# Mutating a minibinder against a YwqK family antitoxin

The target is a bacterial antitoxin of the YwqK family, part of a toxin-antitoxin system; the sequence here may cover just one domain. The site consists mostly of β-strands, with neighbouring loops and a short helical stretch, and it mixes hydrophobic, aromatic and charged side chains.

Target sequence: MSDSKSKFIHINNTDIKQLDDDGKPLNGIRIYADDFDNGMKTILRFRNGFLDGDLFNNSGELVLQKPAVESEGHQEYWRKNKLHRDNGEPAVYSEGFKEKEWWENGVRIIK

Starting binder, 73 residues: MKRIRISSMMLLKSLAKKYAKENDLKFVKIEEEEDSVDFILKDKKGKKYIFMVPKEIVYGNLSEDFTIKIIEE

All structures and effects described here come from computational predictions, and none has been checked in the lab.

The starting binder meets the target through its first helix, its fourth strand and the loops leading into them. Each step mutates the baseline, meaning the best design so far, and is judged against it.

## Step 1: I6R/I30M/D65L/F66Y

I6R/I30M/D65L/F66Y leaves predicted affinity about the same, so the baseline stays. In the binder's helix, Ile6 lies against target Val69 and His74, whereas Arg6 forms salt bridges with target Asp34 and Asp37. Binder Met30 reaches target Phe36, but Leu65 cannot keep the hydrogen bond to target His10, and Tyr66 retains only backbone pairing with target Ile11. Gains and losses may cancel.

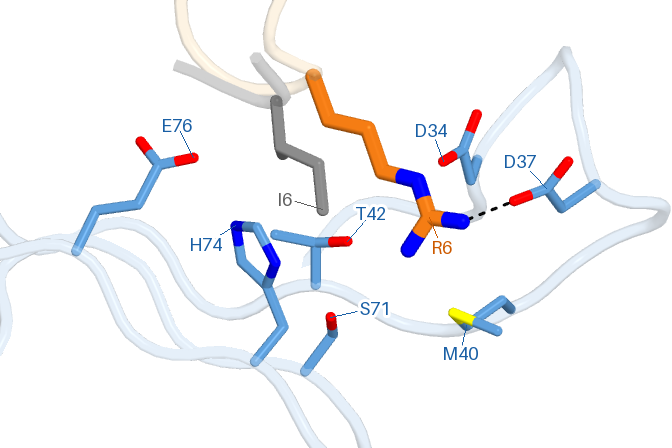
I6R near target Asp34, Asp37, Ser71 and His74, with the old side chain gray, the new one orange and target residues blue. Dashes in these pictures mark polar contacts in a single prediction; a bond that most other predictions lack is treated as absent in the text.

## Step 2: E64G

With E64G, predicted affinity decreases, and the mutation is dropped. The binder's loop residue Glu64 has no stable target partner, and Gly64 only grazes target Ile11, Asn12 and Asn13. Direct contacts explain little here; glycine may make the approach to the fourth strand too flexible.

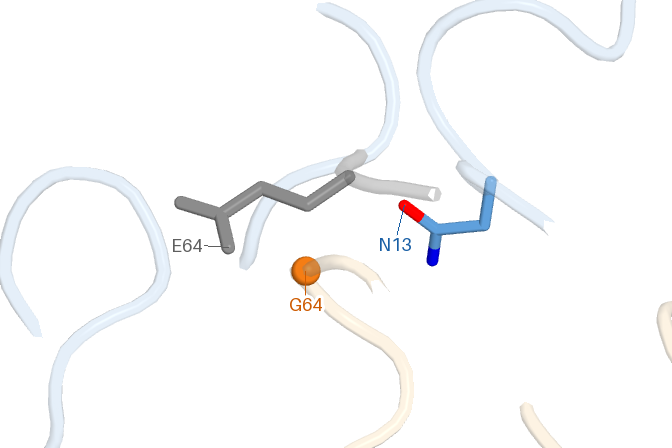
E64G beside target Asn13.

## Step 3: Y19I/F66W/E72D/E73D

The Y19I/F66W/E72D/E73D variant is less likely to bind, by the model, and is set aside. In the baseline, binder Phe66 and Glu72 pair with the backbones of target Ile11 and Lys5, while binder Tyr19 and Glu73 make only glancing contact. The variant cannot be placed reliably on the target, so its contacts, and the mutation responsible, are unknown.

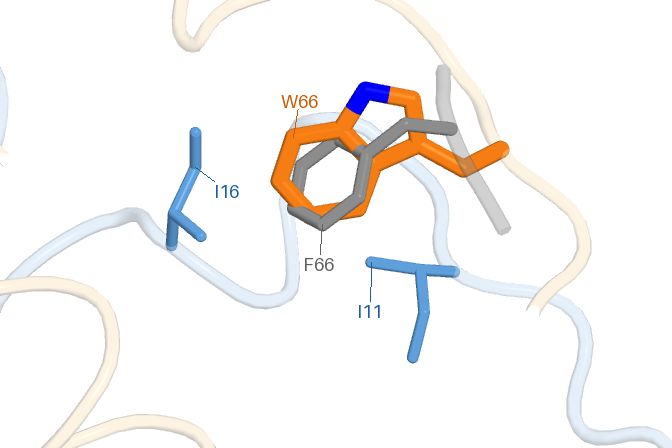
F66W with target Ile11 and Ile16.

## Step 4: I68V

I68V increases predicted affinity and becomes the baseline. In the binder's fourth strand, Val68 keeps isoleucine's backbone pairing and packing with target Ile9, and also touches target Ile11. Elsewhere, binder Met10 gains target Phe46 and binder Tyr19 gains target Ile9. Valine is β-branched and suits strands as isoleucine does, and its smaller size may let the surfaces settle together.

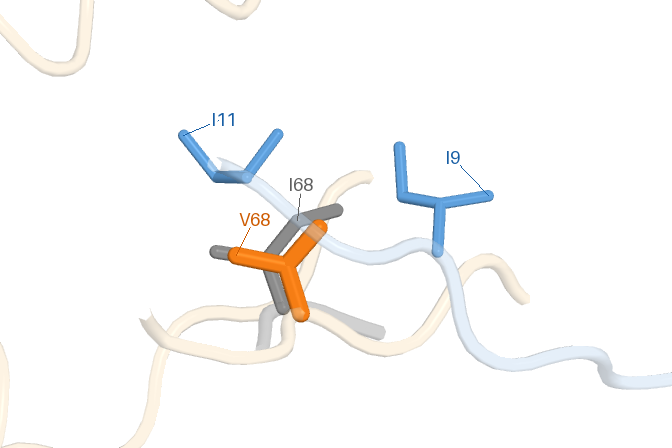
I68V next to target Ile9 and Ile11.

## Step 5: M10I/E72Y

M10I/E72Y raises predicted affinity, and both mutations are carried forward. On the binder's helix, Ile10 keeps methionine's contacts with target Tyr32 and Leu44 while trading Phe46 for Thr42. Binder Tyr72 preserves the pairing with target Lys5 and adds packing against Ser6. A less flexible hydrophobic side chain at position 10 could help, but this step cannot separate the two mutations.

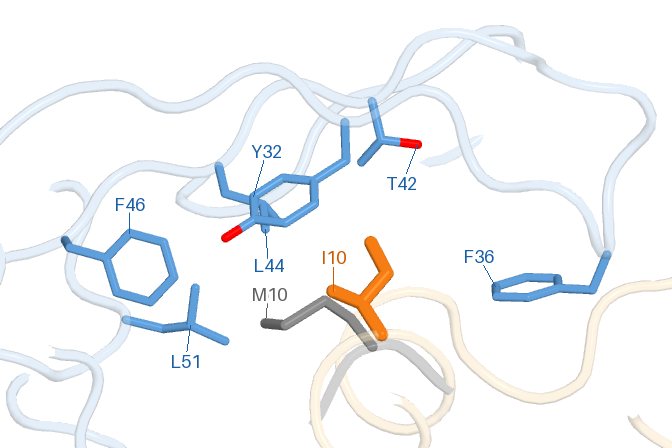
M10I among target Tyr32, Thr42, Leu44 and Phe46.

## Step 6: L11F

L11F causes a large decrease in predicted affinity and is rejected. The binder's helix residue Leu11 rests on target Gln18, and Phe11 additionally reaches target Ile16 and Leu51. Meanwhile, binder Asn61 loses target Trp78 and Leu83. The ring may win its local contacts at the expense of the fit nearby.

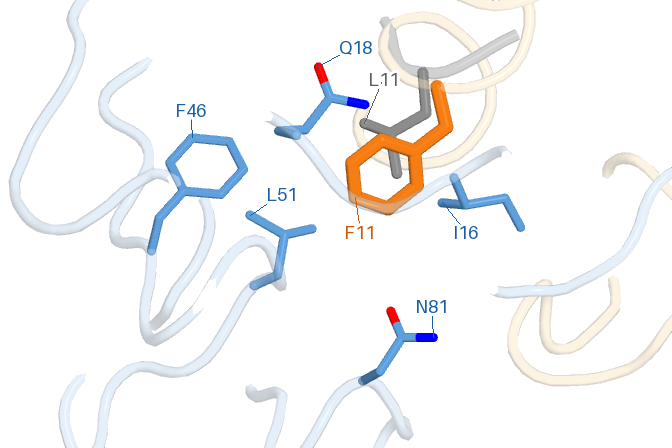
L11F with target Ile16, Gln18, Phe46 and Leu51.

## Step 7: I70V

After I70V, predicted affinity is essentially unchanged, and the baseline keeps Ile70. Valine maintains the strand's backbone pairing with target Lys7 but gives up side-chain packing against Lys7 and Ile9. This suggests that the packing is dispensable here while the pairing holds.

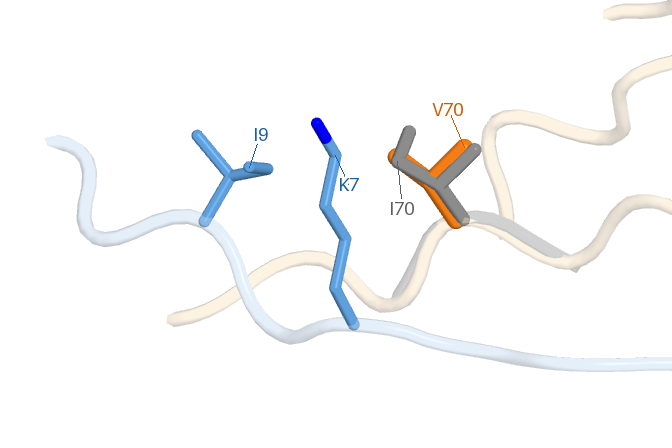
I70V beside target Lys7 and Ile9.

## Step 8: K2L

K2L makes the design less likely to bind, by the model, so lysine stays. In the binder's opening loop, Lys2 only brushes target Glu95, and Leu2 finds no lasting partner. The effect may be indirect: binder Arg3 loses its baseline salt bridge to target Asp37, and binder Ile6 loses target Val69. Removing a positive charge near acidic residues could also contribute.

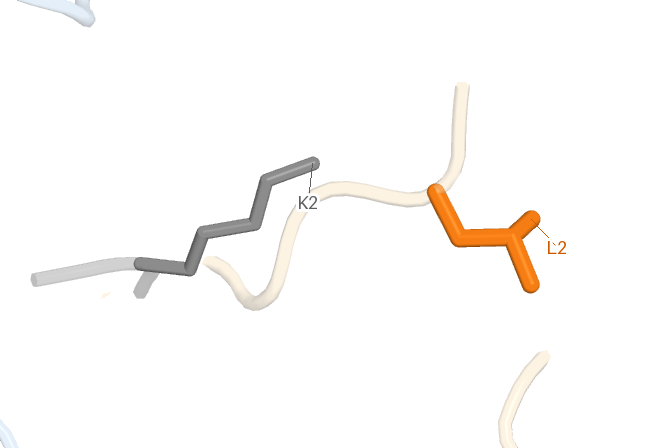
K2L, with the old binder laid onto the new pose and no target residue close enough to draw.

## Step 9: R5E/L62F

R5E/L62F sharply decreases predicted affinity and is discarded. Binder Arg5 lies against target Glu76 and forms a salt bridge with Glu101; Glu5 does neither. Binder Ile6 and Ser7 also lose their backbone hydrogen bonds to target Glu76. In the other binder loop, Phe62 turns leucine's faint contact with target Ile16 into packing. Charge repulsion at position 5 is a plausible cause, although it is not isolated.

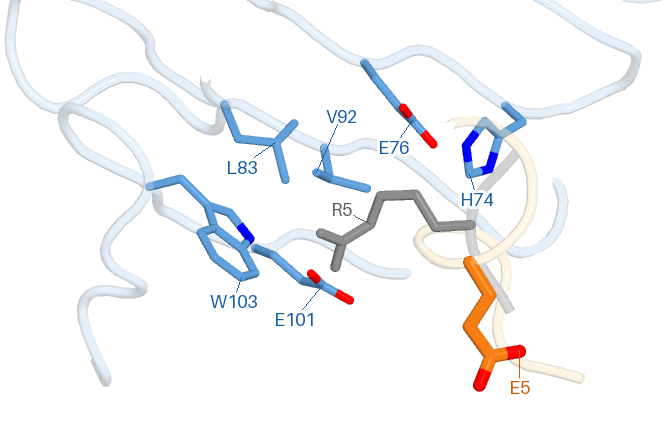
R5E with target Glu76, Leu83, Glu101 and Trp103.

## Step 10: L11F/I70L

For L11F/I70L, predicted affinity decreases, and neither mutation is kept. Binder Phe11 adds target Phe46 and Leu51 to the existing Gln18 contact. Binder Leu70 stays paired with target Lys7 but loses Ile9. The drop is smaller than with L11F alone, for reasons the contacts leave unclear, but extra aromatic packing again brings no net gain.

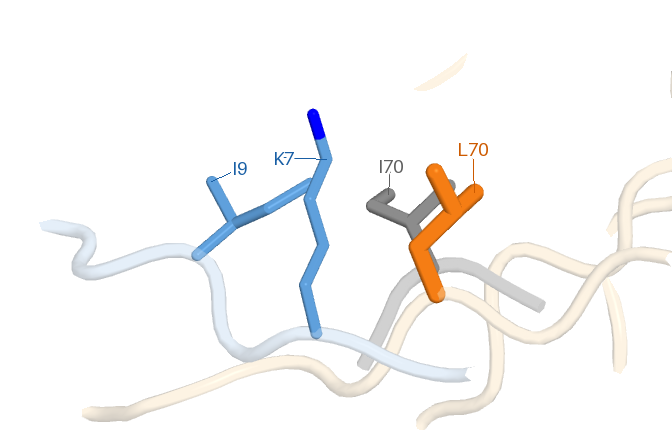
I70L next to target Lys7 and Ile9.

## Step 11: I6P/I10Y/S63P/V68I

I6P/I10Y/S63P/V68I lowers predicted affinity, leaving the baseline in place. Proline has no backbone NH to donate, which fits the lost hydrogen bonds from binder position 6 to target Glu76 and from position 63 to target Asn13. Binder Tyr10 exchanges target Thr42 for Phe46, and Ile68 keeps its pairing with target Ile9 while undoing step 4. Any of these could contribute.

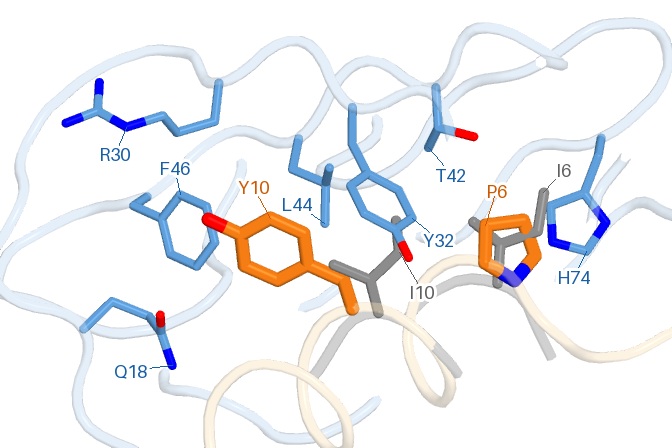
I6P and I10Y among target Tyr32, Thr42, Leu44, Phe46 and His74.

## Step 12: R3T/M9Y/S63N/K69Q

The R3T/M9Y/S63N/K69Q variant is about as likely to bind as the baseline, by the model, and is not adopted. Binder Thr3 replaces arginine's links to target Asp37 and Glu95 with a backbone hydrogen bond to His74. Binder Tyr9 covers target Phe36 as methionine does. Binder Asn63 loses the bond to target Asn13, while Gln69 gains one to target Ser6. These polar exchanges may balance out.

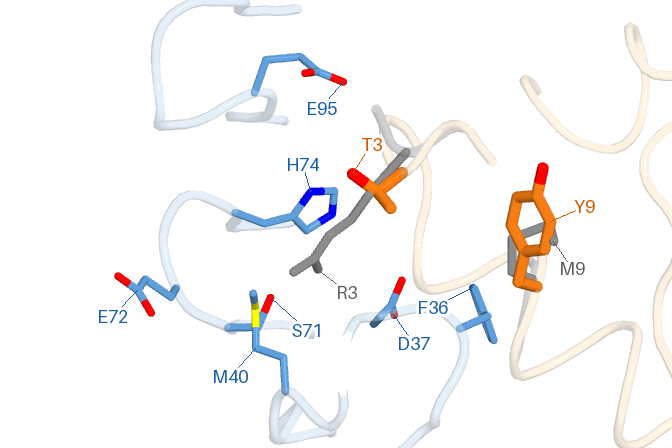
R3T and M9Y near target Phe36, Asp37, His74 and Glu95.

## Step 13: K2R/V68F

With K2R/V68F, predicted affinity falls steeply, and the pair is dropped. No dependable arrangement of the complex emerges, so new contacts cannot be read. K2R preserves charge at a peripheral position, whereas V68F puts a large ring where the binder's strand pairs with target Ile9. Crowding there would fit step 4, but remains an inference.

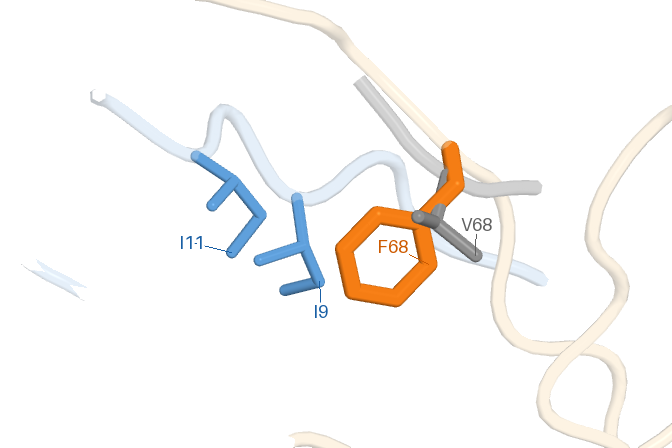
V68F beside target Ile9 and Ile11.

## Step 14: Y19F/E73Q

Y19F/E73Q has little effect on predicted affinity, and the baseline stands. On the binder's helix, Phe19 sits against target Ile9 just as tyrosine does, suggesting that the hydroxyl matters little. The binder's terminal residue 73 only skims the target's N-terminus in either form.

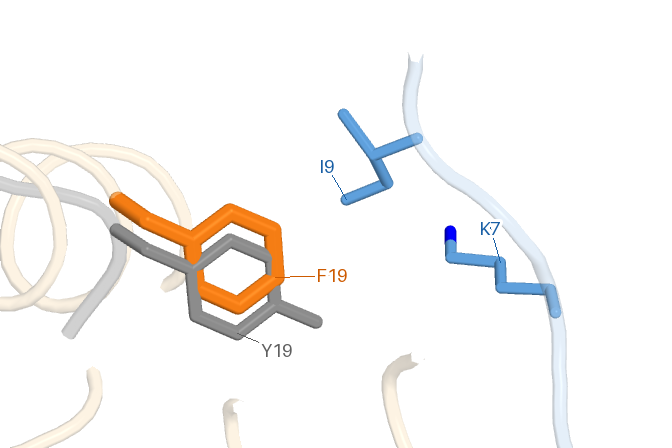
Y19F with target Lys7 and Ile9.

## Step 15: K13E/Y72E

K13E/Y72E decreases predicted affinity and is not kept. Binder Lys13 forms a salt bridge with target Asp35 in the baseline; Glu13 loses it and only grazes target Tyr32. The backbone bonds from binder Ile6 and Ser7 to target Glu76 also disappear. Binder Glu72 stays paired with target Lys5 but loses Ser6. Repulsion from the acidic target loop may shift the helix.

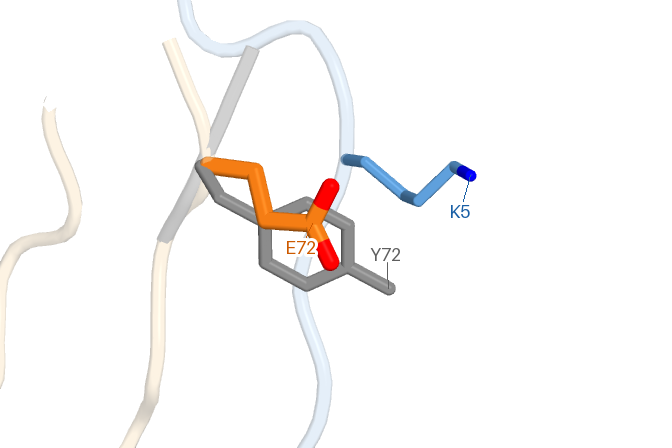
Y72E near target Lys5, with the old binder laid onto the new pose.

## Step 16: T67I

T67I makes the design far less likely to bind, by the model, so threonine stays. The binder's strand residue Thr67 touches target Phe8, and Ile67 adds target His10. However, binder Arg5 and Ile6 lose contacts with target Glu76, and Ile6 also leaves target Val69. Local contacts do not explain so large a drop; the extra bulk may alter how the whole binder sits.

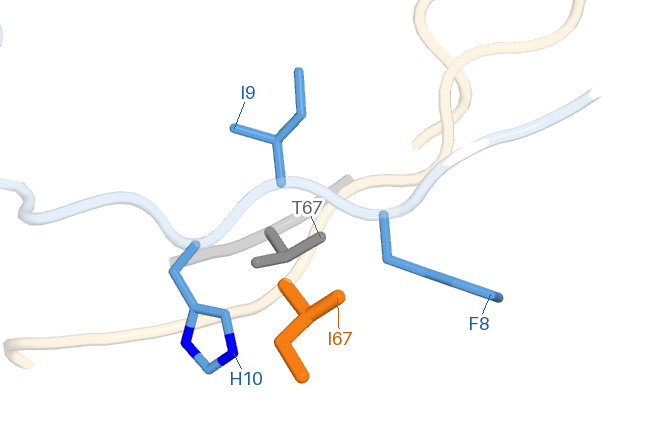
T67I alongside target Phe8, Ile9 and His10.

## Step 17: Y72E

Y72E alone leaves predicted affinity about level, and the baseline retains Tyr72. Glutamate loses the packing against target Ser6 but preserves the pairing with Lys5. This points to K13E as the likely liability in step 15, and to M10I as the main benefit in step 5.

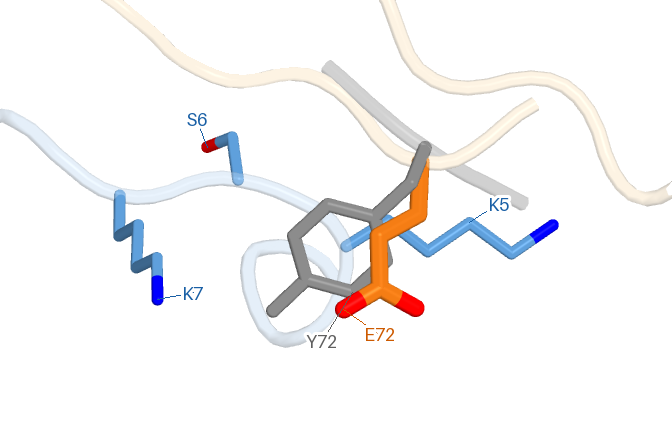
Y72E with target Lys5, Ser6 and Lys7.

## Step 18: I6L/S14E/V28T/S63N

With I6L/S14E/V28T/S63N, predicted affinity increases, and all four mutations join the baseline. Binder Leu6 keeps target Thr42 and His74 but loses Val69 and the backbone bond to Glu76. Binder Glu14 lies against target Tyr32, whereas serine only brushes target Gln18. Binder position 28 still has no stable partner, and Asn63 gives up serine's contacts with target Asn13 and Lys82.

Elsewhere, binder Leu11 gains target Phe46, and binder Leu15 trades target Ile16 for Ile11. The helix may be seated better, but no single mutation can take the credit.

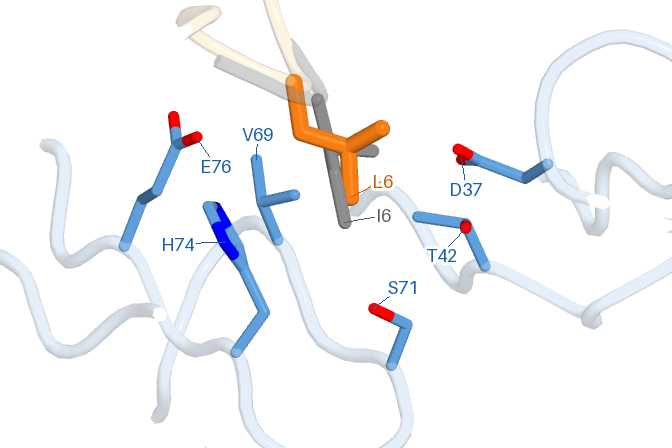
I6L among target Thr42, Val69, His74 and Glu76.

## The resulting design

The best design overall comes from step 18 and carries I6L/M10I/S14E/V28T/S63N/I68V/E72Y. By the model, it is far more likely to bind than the starting binder, and its interface is predicted with confidence.

Final sequence: MKRIRLSSMILLKELAKKYAKENDLKFTKIEEEEDSVDFILKDKKGKKYIFMVPKEIVYGNLNEDFTVKIIYE

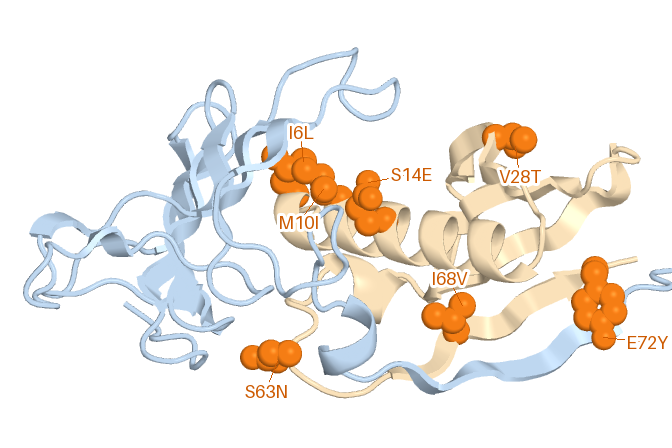
The final complex, with the target pale blue, the binder pale orange and side chains that differ from the start as orange spheres.

## What this target wants from a binder

The predictions favor a strand in which binder positions 66, 68, 70 and 72 pair with the backbones of target Ile11, Ile9, Lys7 and Lys5. Compact side chains suit its middle: valine beats isoleucine at 68, and threonine beats it by a wide margin at 67. Position 70 accepts isoleucine or valine, and 72 accepts tyrosine or glutamate.

On the binder's helix, they favor aliphatic residues: Leu6 against target Thr42 and His74, Ile10 against target Tyr32 and Leu44, and leucines at 11 and 15. Binder Ser7 supplies hydrogen bonding to target Glu76. Positive charge appears useful at binder Arg5, facing target Glu101, and at Lys13, facing the target's Asp34 loop, though both were mutated only in combination. Lysine also outperforms leucine at binder position 2.

The predictions disfavor phenylalanine at binder position 11 and glycine at 64. Combined mutations also caution against glutamate at 5 or 13, proline at 6 or 63, and a large ring at 68. Added local packing can accompany lower predicted affinity, so judge each side chain by what happens across the whole interface.